Interviewer: The target is a cell wall protein from Dothideomycetes: MKILAILFIAGTAFAFPAPTQGTQKPNCSAQQVQQLSDGIQANLDIQKQELQGVLSLQQLVHAANNSTQNAGNATSTNSCTPSEAQAQAEGEFVSEQKKVLDIQTKGIQIRAENQKIAAQLNSPAASGLAVVAMAQVLEMMQVQMLKGGGNNDVKLLNMLVKEVNDGTKQNEMNKMAAESQQCEANQ

The starting design is a 69-residue minibinder: NPAEELAEIRREEEGLYKELRKAMEKILEDDDDDEEDDDEDLEELRKFIRKLAAKDAKLARRLARLEQQ

In silico complex, binder last:
């Protein structure tokens, strides 16, 4: 019957945080608003790193594509065999791809915490944070789809640059929306 | 029933992720080198992101309620 006691407590919790306290009081403080603003800024800082990583991947893909177009004469310099140059380029791409995925994971974690704080505050930033959430899922899928060359990679990276810039603009608006919230000053 | 609601939220989130993947795979499947197509594909994704974001915002609110009780 210990399980039933837990269910009974959960059932009575439906009245809490009920509208029978009736007043639509904001569940916020100026400190929580600042916490959300700082969290969104942290995500903006990660987005700068993400952009740099995406641009780096773009350069690596362009270099790989140019090598396949001009492979006939590059071997006259004799610095590496074609198979060694290809393996080295593939290693550089995989390393950079992993770095970008790690940056994106950090951004997702920060954004998830921001959404949690925004929900607690009933923040005007909540809808814009959901836009960032879906964009981050798309952007991570796109980085995971990269192969290290080819026309699909070029298309994906061109879209990624624009999408990361869109997400940065969205988080700039989210930060302003969060900071617009008026709460009681209890600190 | 909190456990069933949490499972439903997770299932709906997975549904959103699958919709995004399908949209992206469709765009890559068409694989034209037409630059005008690329701008239209990006705008289609932007609209799709905003549509799914409305659903995500509801899920985030439901999840926050469950975490409170």

How does it sit?

Designer: Two helices cover a hydrophobic strip on the target, formed by M134, V137, L138, M141 and M159. The binder supplies L20, M24, L45 and I49, among others, while its D38, D39 and R46 form salt bridges with target K155, K162 and D166. All structures and outcomes here are computed, not measured, and real binding may differ.

Interviewer: What would you expect from A57G with E67R? Binder A57 only grazes target A130, and E67 grazes target K116.

Designer: Expect much weaker binding. The pose shifts, G57 has no lasting contact, and R67 brushes target F16. Glycine may destabilize the second helix, but the mutations' effects can't be separated.

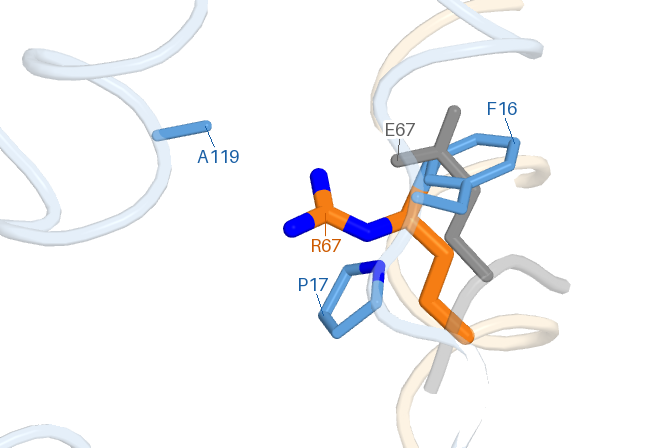
E67R near target F16, P17 and A119, with the old side chain gray, the new one orange and target residues blue. In every panel, a dashed line is a polar contact in that particular model; the text goes by what most predictions agree on, which may be fewer bonds.

Interviewer: Binder D56 hydrogen-bonds to target Q115 and rests against A130 and M134. Is D56H enhancing, neutral or detrimental?

Designer: Enhancing, in the prediction, and it carries forward. Histidine keeps target Q115 and M134 and adds F16, in a loop. The pose shifts, bringing binder L6, I9 and E13 onto that loop too. A ring probably suits these nonpolar neighbors better than a carboxylate.

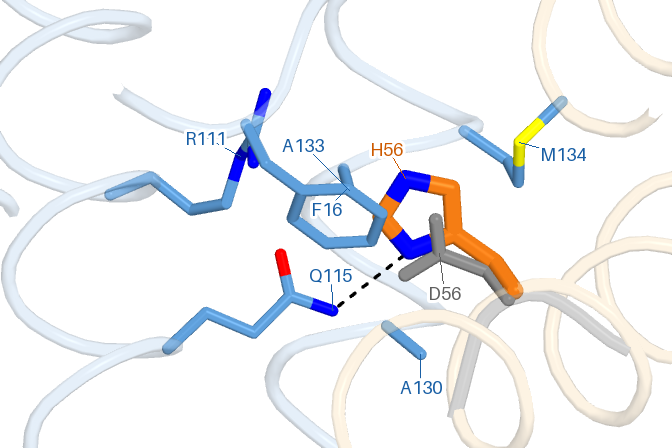
D56H with target F16, Q115 and M134.

Interviewer: Binder D39 pairs with target K162, and A64 skims target A119. Does a D39S, A64L variant bind more or less avidly than the best design so far?

Designer: Far less avidly, as modelled. S39 loses the salt bridge, L64 still only skims, and several target loop contacts disappear. The lost charge pair may contribute.

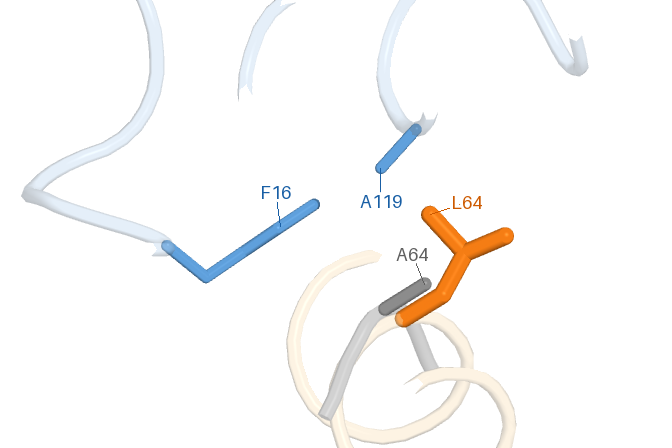
A64L with target F16 and A119.

Interviewer: How is binding affected by I49W? The isoleucine lies against target M134 and L138.

Designer: Very negatively, the prediction says. Tryptophan trades target L138 for V137, the pose moves, and loop contacts are lost. It is probably too bulky here.

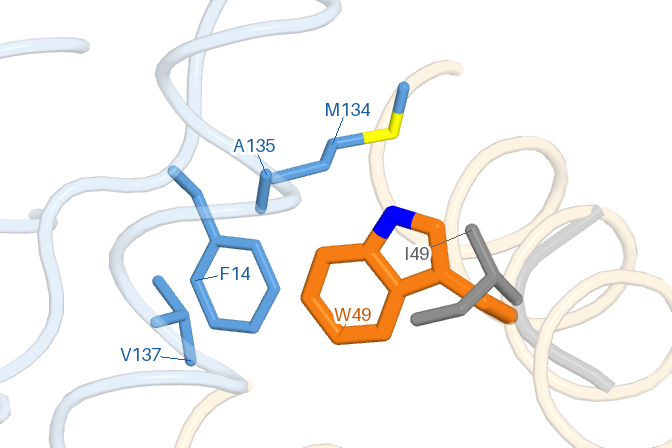
I49W with target M134, A135 and V137.

Interviewer: Binder E13 touches target A15 and F16 and hydrogen-bonds to the latter's backbone. What would you expect from E13L?

Designer: Expect much weaker binding. Leucine just brushes target A13, and binder L6 and I9 let go of the loop. The hydrogen bond, which leucine's side chain cannot make, likely helps hold that loop.

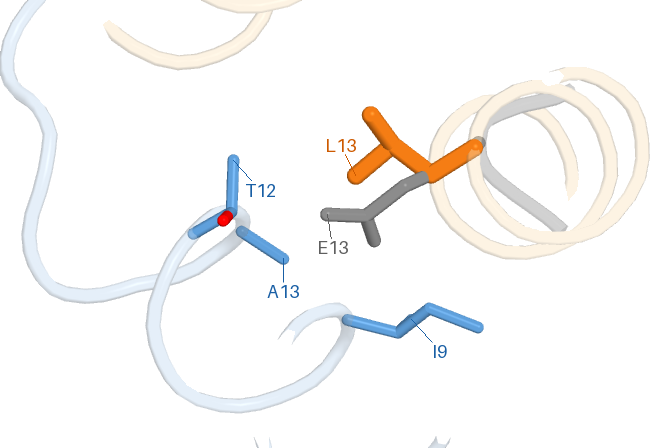
Binder E13L with target I9, T12 and A13.

Interviewer: Binder L20 contacts target V137, L138 and M141, and E67 now meets target P19. How would you classify L20M with E67R?

Designer: Detrimental to predicted affinity. M20 adds target M134 and R67 keeps target P19, but binder L6 and I9 lose the loop. Either mutation could be responsible.

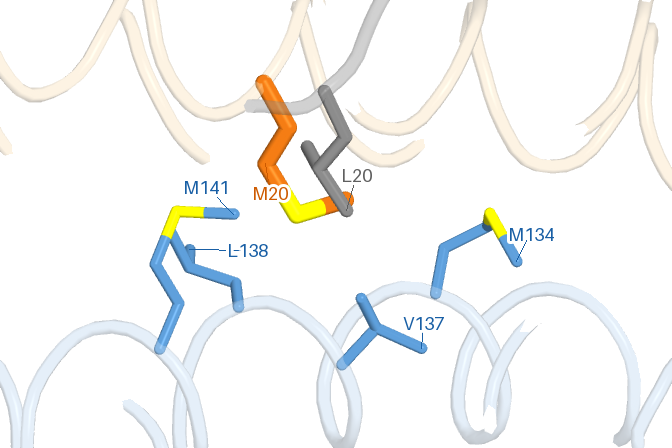
L20M with target M134, V137, L138 and M141.

Interviewer: Binder E25 hardly reaches target L4. Does E25Q bind more or less avidly?

Designer: About equally, as computed, so it isn't kept. Glutamine only grazes target M145, suggesting a peripheral position where charge matters little.

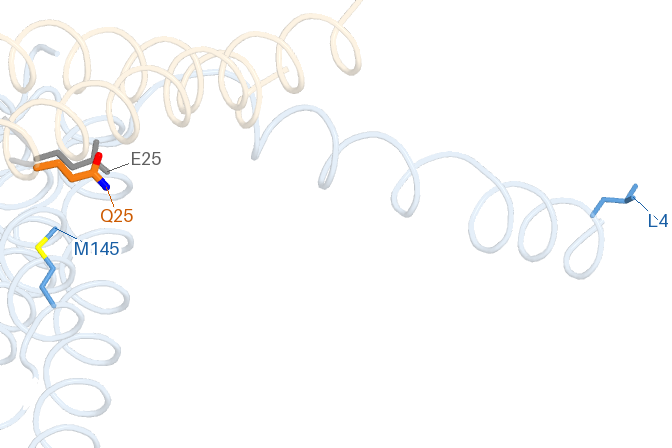
E25Q with target L4 and M145.

Interviewer: How does I49L affect binding, at the position facing target M134 and L138?

Designer: Negatively, in the model. Leucine keeps both and adds target A135, so the contacts don't explain it. Isoleucine's particular shape may fit better than either leucine or tryptophan.

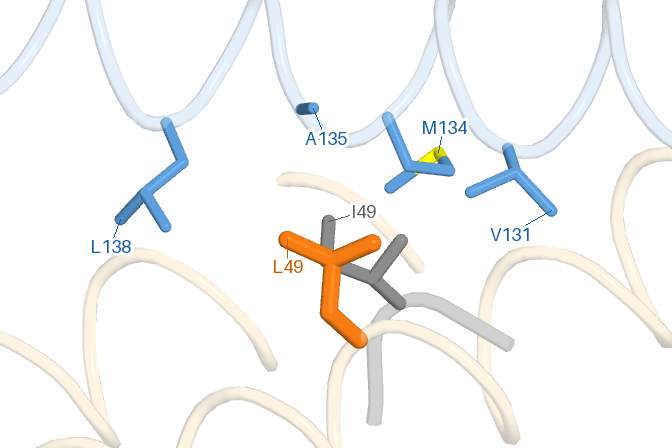
I49L with target M134, A135 and L138.

Interviewer: What would you expect from L20F, replacing the leucine against target V137, L138 and M141?

Designer: Expect far weaker binding. The ring also reaches target M134, but the pose changes and binder L6, I9 and E13 lose loop contacts. Extra bulk here may displace the binder elsewhere.

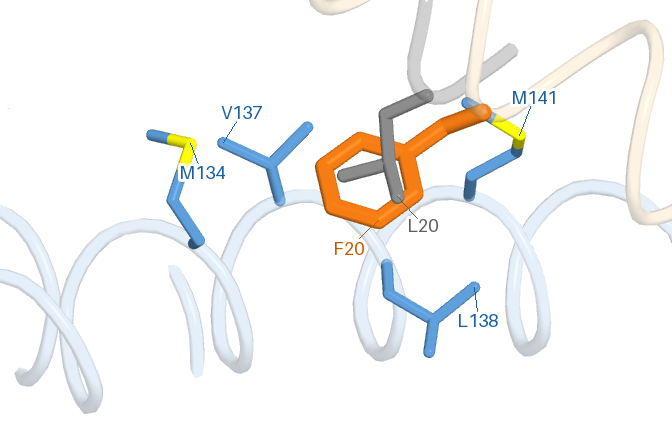
L20F with target M134, V137, L138 and M141.

Interviewer: That same leucine changes in L20I, paired with I27A, where the isoleucine skims target K155. Enhancing, neutral or detrimental?

Designer: Roughly neutral by prediction, and neither is kept. I20 exchanges target M141 for M134, and A27 makes a backbone hydrogen bond with target K155. Position 20 seems to tolerate another side chain of leucine's size.

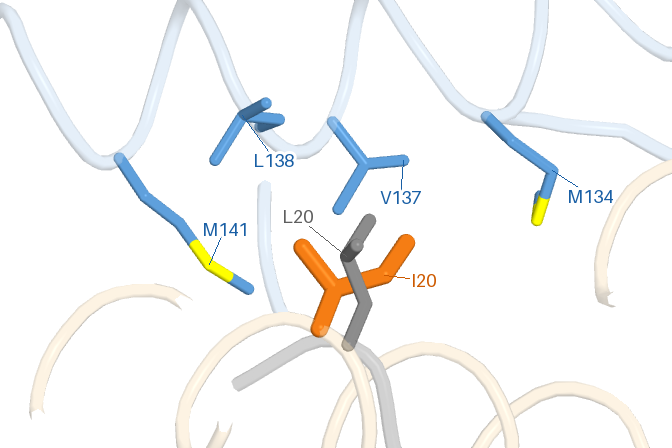
L20I with target M134, V137, L138 and M141.

Interviewer: Binder I9 rests on target F16, and E67 on target P19. Does I9M with E67K bind more or less avidly?

Designer: Much less avidly, as predicted. Neither new residue holds a contact, and binder L6, E13 and Y17 lose loop contacts too. These interactions may depend on one another.

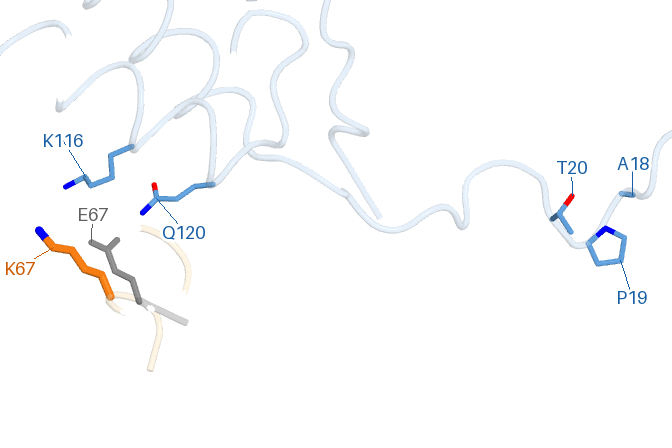
E67K with target A18, P19 and T20.

Interviewer: How is binding affected by D38F with L63F? Binder D38 forms a salt bridge with target K155, and L63 touches target F16.

Designer: Positively, in the model, and both join the best design so far. F38 lies against target N158 and M159, while F63 has no stable contact. The new packing may outweigh the salt bridges lost at binder positions 38 and 39, though neither mutation is tested alone.

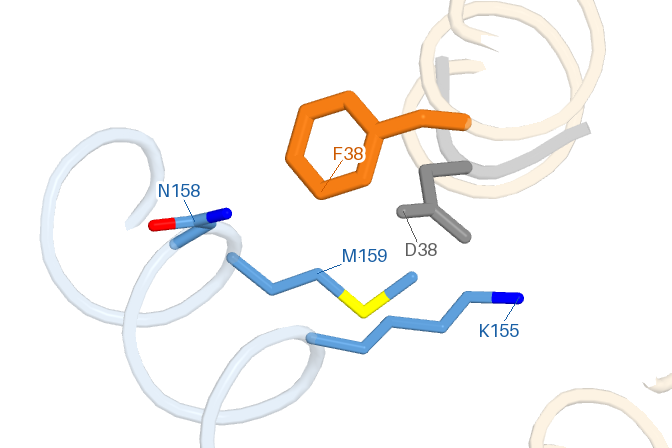
D38F with target K155, N158 and M159.

Interviewer: Binder L45 contacts target L138 and M159, and I49 contacts target M134 and L138. What would you expect from L45R with I49F?

Designer: Expect much weaker binding. The model cannot place this variant reliably, so there are no contacts to read. A charge and a larger ring plausibly disrupt the hydrophobic center.

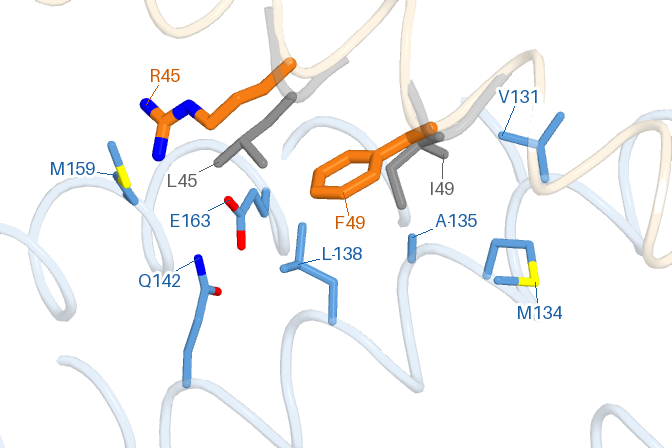
L45R and I49F laid onto the earlier pose, with target M134, L138 and M159.

Interviewer: How would you classify L16Y with L45Y? Binder L16 touches target M134, and L45 still faces target L138 and M159.

Designer: Strongly detrimental, as computed. Y16 loses its contact, Y45 keeps both, and binder L20 leaves target M141. Tyrosine may be too large or polar at one or both sites.

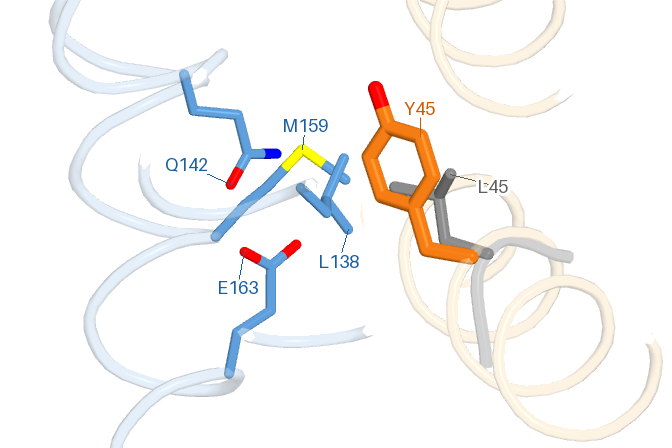
L45Y with target L138, Q142 and M159.

Interviewer: Does F38G with L45I bind more or less avidly? Both old residues touch target M159, with F38 also on target N158 and L45 on target L138.

Designer: Less avidly, by prediction. G38 holds no contact, and I45 only brushes the target. Reduced packing around target M159 is the likely cost.

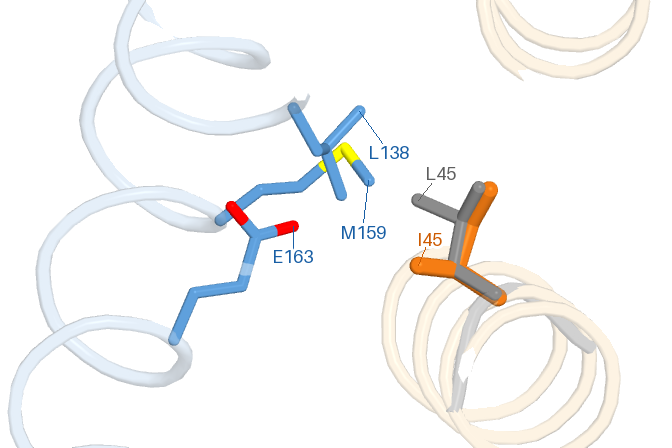
L45I with target L138, M159 and E163.

Interviewer: Binder L42 rests against target K162, and A60 grazes target Q115. How does L42M with A60L affect binding?

Designer: Positively, as modelled, and both are kept. M42 spans target M159, K162 and E163, while L60 reaches target F16, P17 and Q115. Binder L20 and M24 lose some contacts, but either longer side chain may compensate by filling open space.

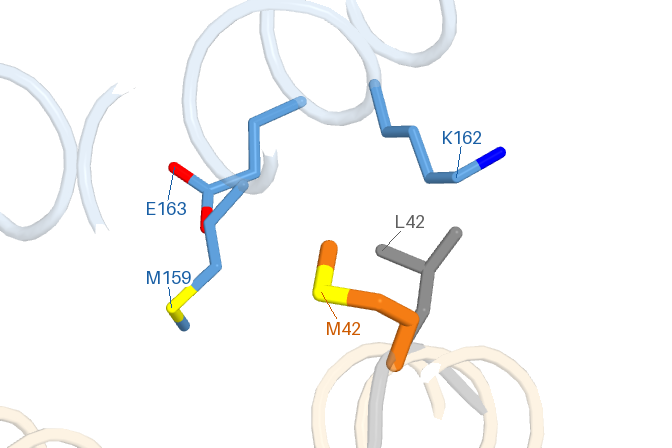
L42M with target M159, K162 and E163.

Interviewer: Which design is best overall?

Designer: The one carrying D38F, L42M, D56H, A60L and L63F. Its interface is confidently modelled, and its predicted binding is far better than the starting design's: NPAEELAEIRREEEGLYKELRKAMEKILEDDDDDEEDFDEDMEELRKFIRKLAAKHAKLLRRFARLEQQ

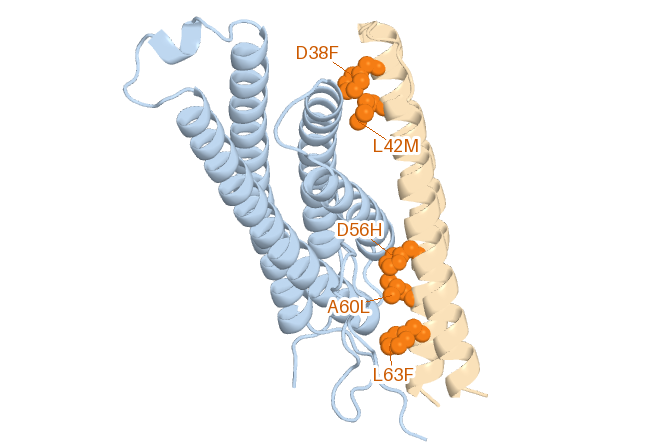
The final complex, with the target pale blue, the binder pale orange and the mutated side chains as orange spheres.

Interviewer: What does this target want from a binder?

Designer: The predictions favor medium-sized aliphatic side chains at binder positions 16, 20, 45 and 49, around the target's hydrophobic strip. Isoleucine is preferred at 49, even though it isn't among the final contacts.

They also favor holding the target loop around F16, using binder I9, E13 and H56, with the histidine also hydrogen-bonding to target Q115. Binder L60 on that loop, and F38 and M42 near target M159, suggest room for hydrophobic packing at both ends, though each arrives in a paired change.

The changes to avoid, by these predictions, are aromatic bulk at binder positions 20 and 49, loss of the E13 hydrogen bond, and probably charged or polar side chains at 45.